The target is a DNA-binding protein from Caulobacteraceae, possibly a single domain of it: MATPETPAALAVRLLGLIDVAHACGLTTDAVRKWLKSKGGFIPAQHQANVLTLARQKGVQLRPADVVAGWVDASDAALPLHSAVQA

The starting design is a 78-residue minibinder: LRKLSEKEIRKAKSAVAGALAKVEELAKRDPEKAEDHVIVSLAWQRHVEFYERRGLVSEDEAKEIRDMVEAAERILRQ

Folding the sequences together gives this model.
Amino acid sequence: MATPETPAALAVRLLGLIDVAHACGLTTDAVRKWLKSKGGFIPAQHQANVLTLARQKGVQLRPADVVAGWVDASDAALPLHSAVQA
Amino acid sequence: LRKLSEKEIRKAKSAVAGALAKVEELAKRDPEKAEDHVIVSLAWQRHVEFYERRGLVSEDEAKEIRDMVEAAERILRQ
């Protein structure tokens, strides 16, 4: 029962809920809504801010990780399959 | 791996169009941030091209996204 981590969940886990909200000019409640949404996507207007935050914090978050949720998780699982094997 | 749905294509187009608009807004006053929007739009292009190479997205749809990314790159590099 392994599901791929959504882009929002990955970003919040690596960068922190508060820091993500501040980088996007949002409340933490707004970011929590991404986590609850279908697919857990980061809204397009905030994707760059999340990437900027990751670079500023020295966290490895690739552009593909930020937008990867647009691909059906089962269809994209082969690459993510290898990444989540632990 | 399956064909991208109309909904998924519209989301990809909306994401890239939004990034282009941000680049237009930010290129002069915050070019580092504008560059991050270009980087995100390139990631969208790469995802769509992955599907296009497999016949899972039309070349017209992929070209539309590619053209917007190229426009964003031109603005940033001016």
């Amino acid at each position: 029962m392994a599901t791929p981590e959504t882009p929002a969940a990955l970003a919040v886990r690596l960068l922190g809920l508060i820091d993500v909200a501040h980088a996007c000019g949002l409340t933490t409640d707004a970011v929590r809504k991404w986590l609850k949404s279908k697919g857990g996507f980061i809204p397009a207007q905030h994707q760059a801010n999340v990437l900027t935050l990751a670079r500023q914090k020295g966290v490895q978050l690739r552009p593909a990780d930020v937008v990867a949720g647009w691909v059906d998780a089962s269809d994209a699982a082969l690459p993510l399959h290898s990444a989540v094997q632990a | 791996l399956r064909k991208l749905s109309e909904k998924e294509i519209r989301k990809a187009k909306s994401a890239v169009a939004g990034a282009l608009a941000k680049v237009e807004e930010l290129a002069k006053r915050d070019p580092e941030k504008a560059e991050d929007h270009v980087i995100v739009s390139l990631a969208w292009q790469r995802h769509v091209e992955f599907y296009e190479r497999r016949g899972l997205v039309s070349e017209d749809e992929a070209k539309e996204i590619r053209d917007m990314v190229e426009a964003a790159e031109r603005i940033l590099r001016q």

The site includes the target's helical residues A44, Q47, A48, L51, T52, R55, P63, A64 and D75, and its loop residues F41, V67, W70, V71, D72 and A76. The starting binder meets it mainly through helix 2, from D36 to Y51. All structures and binding outcomes here are computed, not measured. Each step edits the best design so far, called the incumbent, and is judged against it.

Step 1. Binder D36, in helix 2, touches and hydrogen-bonds to target T52 and forms a salt bridge with R55. Does D36E reduce the binder's affinity for the target?

Prediction: Yes, affinity seems to decrease sharply, and the edit is dropped. The variant has no reliable placement on the target. Glutamate keeps the charge but adds a methylene, which may carry the carboxylate past the spot where it can serve both T52 and R55.

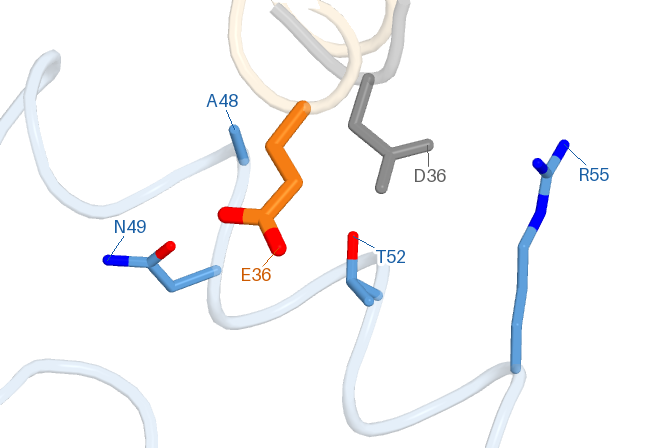
D36E near target A48, N49, T52 and R55, with the old side chain gray, the new one orange and target residues blue. Each close-up shows one of several predicted models, with close polar atoms joined by dashes; some don't hold up in repeat predictions, and the text doesn't count them.

Step 2. Binder A15, in helix 1, only grazes target A44. Is A15L expected to be affinity-enhancing or affinity-reducing?

Prediction: Expected to be reducing, so A15 stays. Leucine does rest against A44, but the binder shifts on the target. The added bulk probably disturbs the fit more than the new contact repays.

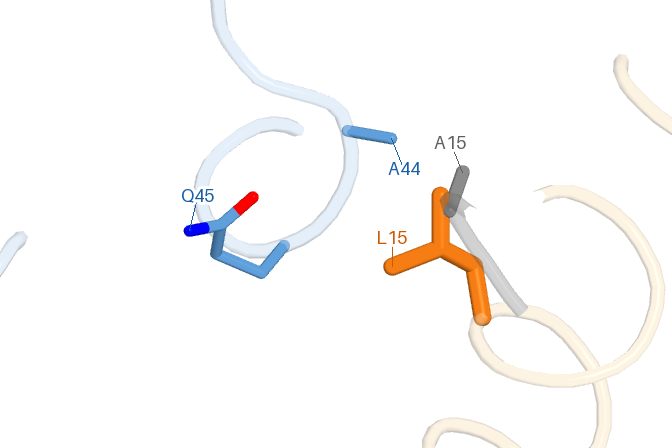
A15L beside target A44 and Q45.

Step 3. Binder A43, in helix 2, lies against target P63 and V67. With A43N, does the binder become less sticky toward the target?

Prediction: Yes, it is modelled as less sticky, and the edit is set aside. No dependable bound arrangement emerges. Asparagine holds its polar amide close to the backbone, perhaps an awkward place opposite two nonpolar residues, and it is a poorer helix former than alanine.

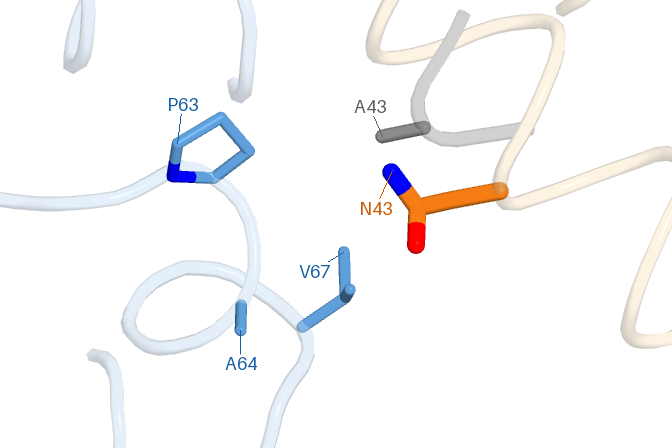
A43N with target P63, A64 and V67.

Step 4. The methyl group of binder A43 is the side chain's whole contribution to its contact with target P63 and V67. What happens to binding in the A43G variant?

Prediction: It likely goes down, and the incumbent stands. The position of the binder again becomes uncertain. Glycine removes the methyl and makes a helix more flexible, and either could account for the loss.

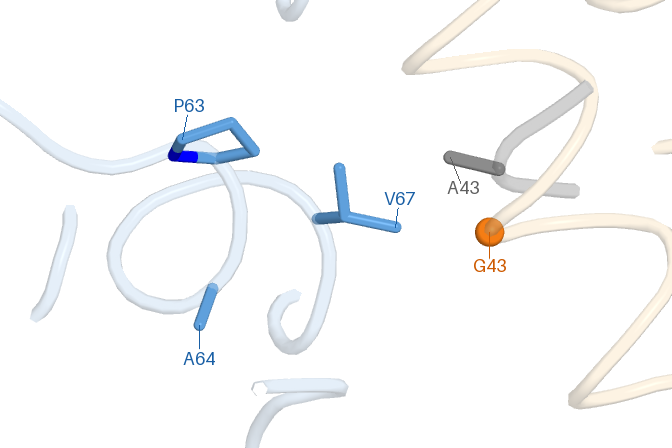
A43G with target P63, A64 and V67.

Step 5. Binder V40, in helix 2, nestles against target Q47 and A48. Does V40A reduce the binder's affinity?

Prediction: Yes, affinity seems to fall steeply, so valine remains. The variant cannot be placed with any assurance. Alanine suits a helix well, which points to the missing methyl groups: without them, a gap probably opens in the middle of the interface.

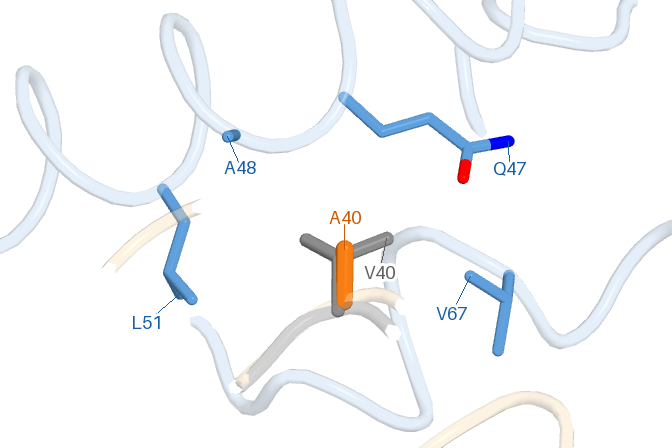
V40A laid onto the earlier design's pose, with target Q47, A48, L51 and V67.

Step 6. Binder A43 still faces target P63 and V67. Is A43Q expected to enhance or reduce affinity?

Prediction: Expected to be strongly enhancing, and A43Q becomes the incumbent. Glutamine keeps both contacts and also reaches target A64. The binder settles differently, bringing its V40 against target V67 and letting its H47 hydrogen-bond to the V67 backbone. Compared with asparagine, glutamine favors a helix and has an extra methylene, so it can plausibly cover the nonpolar patch while holding its amide farther out.

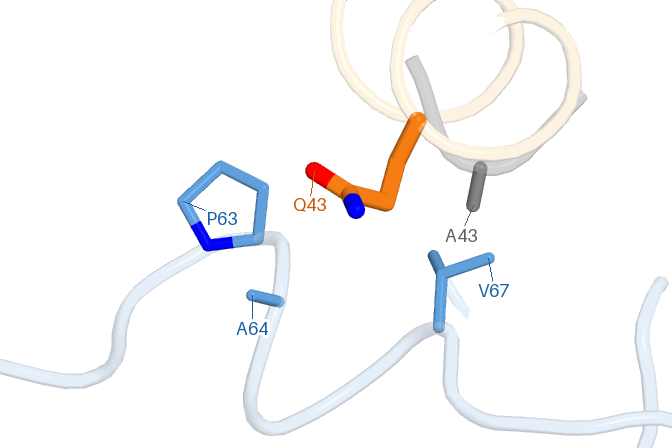
A43Q with target P63, A64 and V67.

Step 7. Binder H47, in helix 2, now touches target V67 and W70 and hydrogen-bonds to the V67 backbone. With H47N, does the binder become less sticky?

Prediction: No, it is modelled as stickier, and H47N joins A43Q in the incumbent. Asparagine retains the hydrogen bond and the W70 contact, though it no longer leans on V67, and neither does binder V40. Binder Q43 gains a hydrogen bond to the target's A64 backbone, W44 reaches target F41, and R2 rests against target D75. A smaller polar group may supply the same bond while letting the surrounding residues seat better.

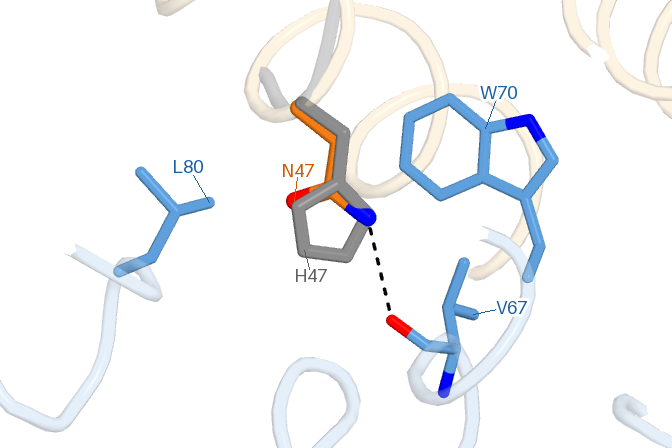
H47N with target V67, W70 and L80, the old binder laid onto the new pose.

Step 8. Binder E8, in helix 1, lies against target W70 and V71 and shares a hydrogen bond with W70 that involves backbone. What happens to binding in the E8V variant?

Prediction: It likely goes down a long way, and E8 is retained. Valine touches W70 but loses V71 and the hydrogen bond. The binder moves: its L4 trades target W70 for D75, its R2 leaves D75, and its E32 pairs with target R55. A short, branched side chain apparently cannot hold this end of the interface as glutamate does.

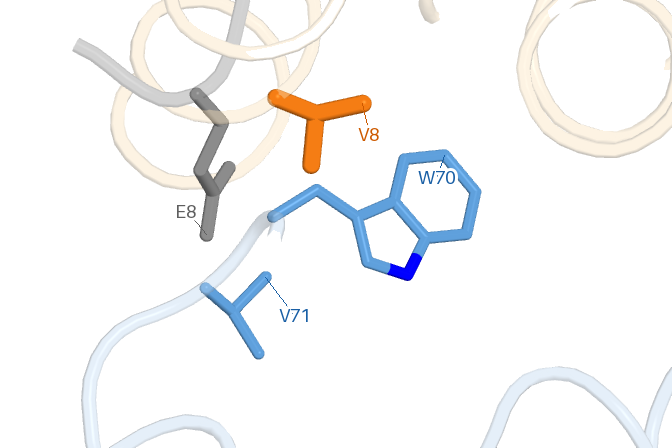
E8V with target W70 and V71, the old binder laid onto the new pose.

Step 9. Binder L4, in the loop before helix 1, rests on target W70. Does L4F reduce affinity?

Prediction: Yes, affinity seems to decrease, and the edit is discarded. Phenylalanine finds no lasting contact, and as the binder shifts, its R2 loses target D75 and its W44 loses F41. An aromatic ring might seem a natural partner for tryptophan, but it probably cannot fit the space that leucine occupies.

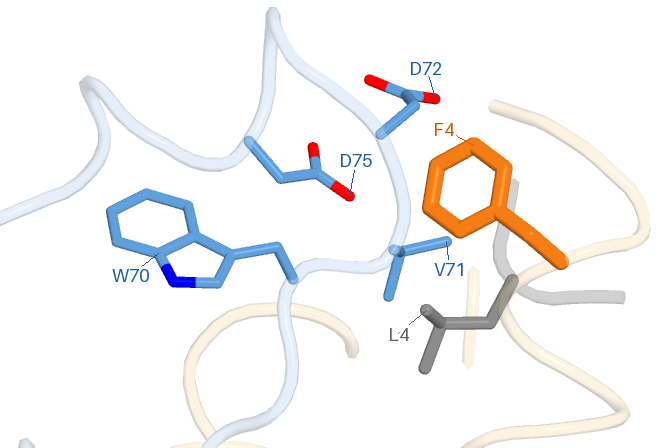
L4F near target W70, V71, D72 and D75.

Step 10. Binder L42, in helix 2, has no persistent contact with the target. Is L42E expected to be affinity-enhancing or affinity-reducing?

Prediction: Expected to be neither, so the incumbent is unchanged. Glutamate also stays clear of the target, which likely explains the tolerance. Elsewhere, binder E32 gains a salt bridge with target R55 and Q43 loses its hydrogen bond to the A64 backbone, with no evident net effect.

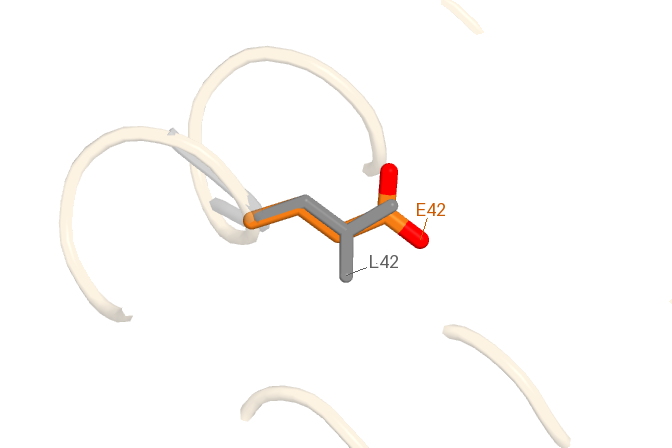
L42E, with no target residue close enough to be drawn.

Step 11. Binder V40 sits against target Q47 and A48. With V40L, does the binder become less sticky toward the target?

Prediction: Yes, less sticky in the model, and the edit is not kept. Leucine preserves both contacts and adds target L51, and the salt bridge from binder E32 to target R55 appears. However, binder N47 loses its hydrogen bond to the target's V67 backbone. The larger side chain may prop helix 2 slightly out of position.

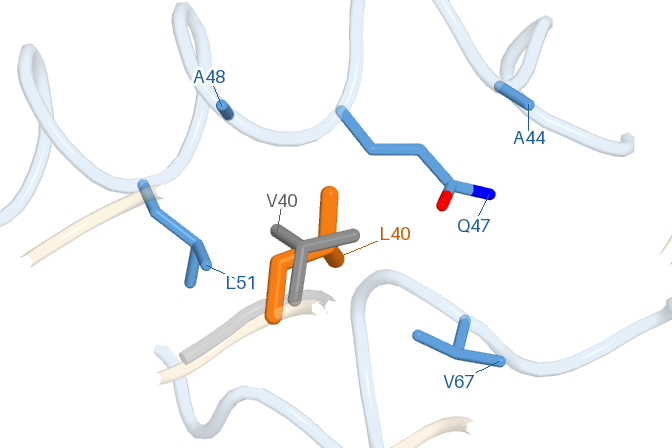
V40L among target A44, Q47, A48, L51 and V67.

Step 12. Binder R2, in the opening loop, touches target D75 and forms a salt bridge with it. What happens to binding in the R2N variant?

Prediction: It likely stays put, and the incumbent keeps R2. Asparagine makes no stable contact, and binder W44 loses touch with target F41. A salt bridge from a chain end may be worth little, since water competes for both charges. Its loss alone is therefore an unlikely explanation for the declines in steps 8 and 9.

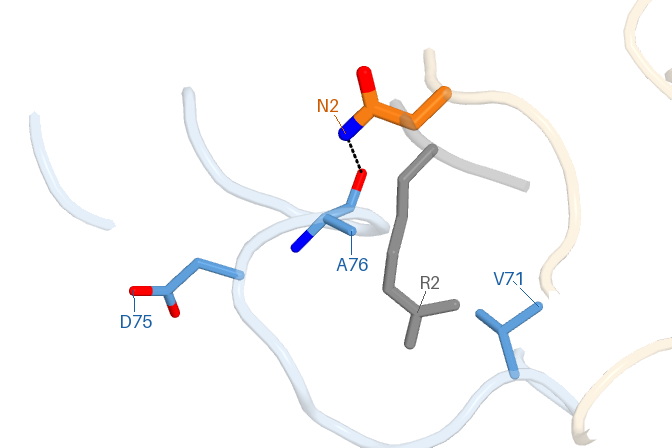
R2N near target V71, D75 and A76.

Step 13. Binder N47 hydrogen-bonds to the target's V67 backbone and touches W70. Does N47I reduce affinity?

Prediction: Yes, affinity seems to decrease, so asparagine stays. Isoleucine gives up both interactions and meets target L80 instead. Binder Q43 loses its bond to the A64 backbone and W44 loses F41, while binder E8 bonds to the target's D72 backbone and E32 pairs with R55. Histidine and asparagine can both donate a side-chain hydrogen bond to V67, and isoleucine's inability to do so is a plausible cause.

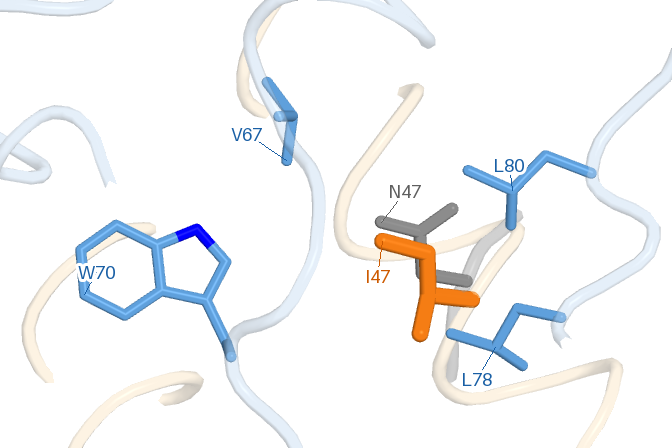
N47I with target V67, W70, L78 and L80.

Step 14. Binder V40 presents its branched hydrocarbon to target Q47 and A48. Is V40T expected to enhance or reduce affinity?

Prediction: Expected to be strongly reducing, and the edit is dropped. No trustworthy complex is obtained. Threonine has nearly valine's shape but swaps a methyl for a hydroxyl, which is costly to bury without a partner. Taken with alanine and leucine, this suggests that the position needs both nonpolar character and valine's size.

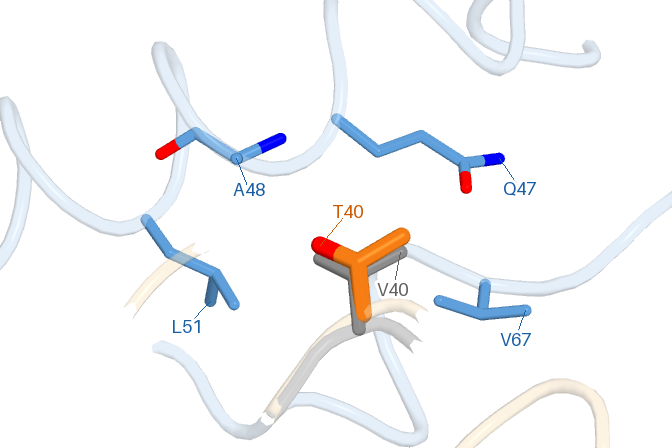
V40T laid onto the earlier design's pose, with target Q47, A48, L51 and V67.

Step 15. Binder D36 holds its hydrogen bond and close contact with target T52 and its salt bridge with R55. With D36Y, does the binder become less sticky?

Prediction: Yes, it is modelled as far less sticky, and D36 remains. The variant has no well-defined position on the target. Tyrosine removes the charge that pairs with R55, and its large ring probably crowds the target helix.

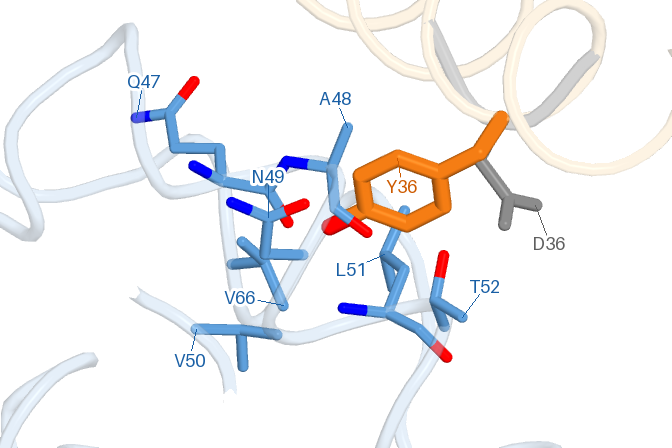
D36Y laid onto the earlier design's pose, with target Q47, A48, N49, V50, L51, T52 and V66.

Step 16. Binder W44, in helix 2, lies against target F41, V67 and W70 and hydrogen-bonds to Q47. What happens to binding in the W44F variant?

Prediction: It likely drops sharply, so tryptophan is kept. Phenylalanine still touches V67 and W70 but loses F41 and the hydrogen bond. The binder shifts, its A12 meeting target W70 while its R2 leaves D75 and its N47 lets go of the V67 backbone. The indole's breadth and its NH donor may both matter, but this edit removes them together.

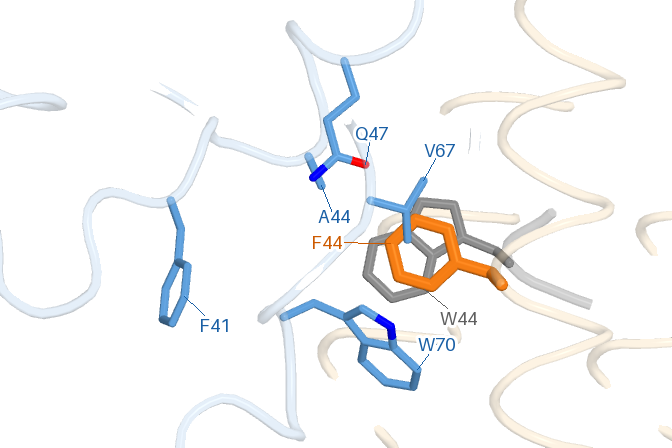
W44F among target F41, A44, Q47, V67 and W70.

Step 17. Binder L4 offers an aliphatic side chain to the ring of target W70. Does L4N reduce affinity?

Prediction: Yes, affinity seems to decrease greatly, and the incumbent stands. Asparagine keeps no regular contact with the target. The binder repositions, its K33 touching target T52 as its R2 loses D75 and its Q43 loses the bond to the A64 backbone. Since phenylalanine also fails to hold W70, leucine's shape probably counts along with its hydrophobicity.

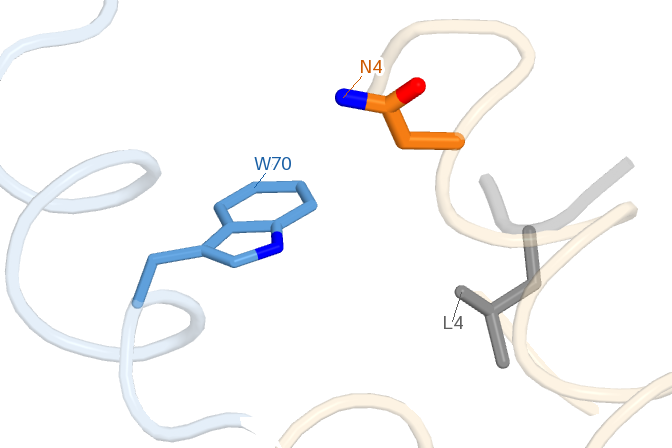
L4N beside target W70, the old binder laid onto the new pose.

Step 18. Binder D36 engages both target T52 and R55 through a short, acidic side chain. Is D36H expected to be affinity-enhancing or affinity-reducing?

Prediction: Expected to be strongly reducing, and the edit is set aside. Histidine still hydrogen-bonds to T52, but the snug contact there and the salt bridge disappear. In the shifted complex, binder N47 touches target L78, while R2 loses D75 and W44 loses F41. A hydrogen bond alone appears insufficient, and the glutamate result suggests the same of charge alone.

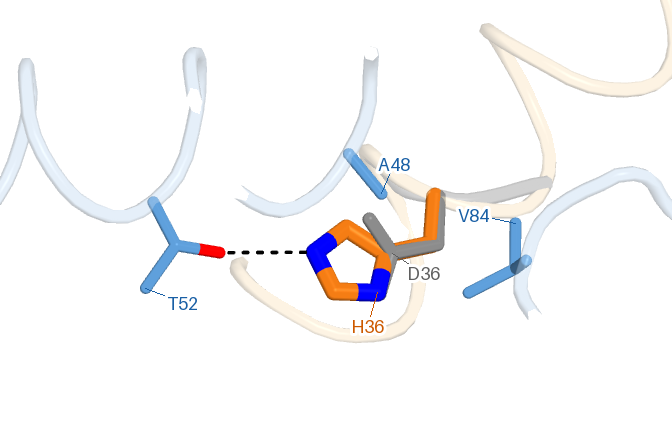
D36H with target A48, T52 and V84, the old binder laid onto the new pose.

The best design overall is A43Q/H47N, which has a confidently modelled interface and is predicted to bind far better than the start: LRKLSEKEIRKAKSAVAGALAKVEELAKRDPEKAEDHVIVSLQWQRNVEFYERRGLVSEDEAKEIRDMVEAAERILRQ

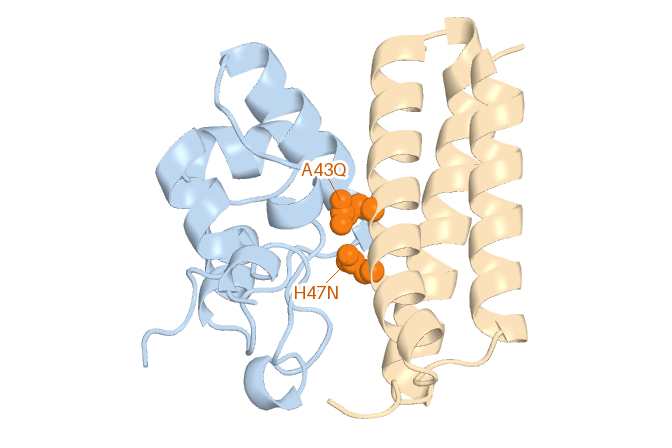
The whole final complex, with the target pale blue, the binder pale orange and the side chains that differ from the start as orange spheres.

The predictions favor a binder whose helix 2 closely matches the target in both size and polarity. At binder position 36 they favor aspartate, short and negative, to engage target T52 and R55. Position 40 does best with valine against Q47 and A48, ahead of smaller, larger or more polar choices. Position 43 favors glutamine, long enough to span P63, A64 and V67. Position 44 favors tryptophan, which covers F41, V67 and W70 and bonds to Q47, and position 47 a compact hydrogen-bond donor for the V67 backbone. Outside that helix, leucine at 4 and glutamate at 8 are preferred around target W70, and alanine at 15 opposite A44.

Positions 2 and 42 each tolerate the substitution tried. The predictions argue against glycine or asparagine at 43, against trading the polar side chain at 47 for a hydrocarbon, and against adding bulk merely to gain a contact, as leucine does at 15 and 40.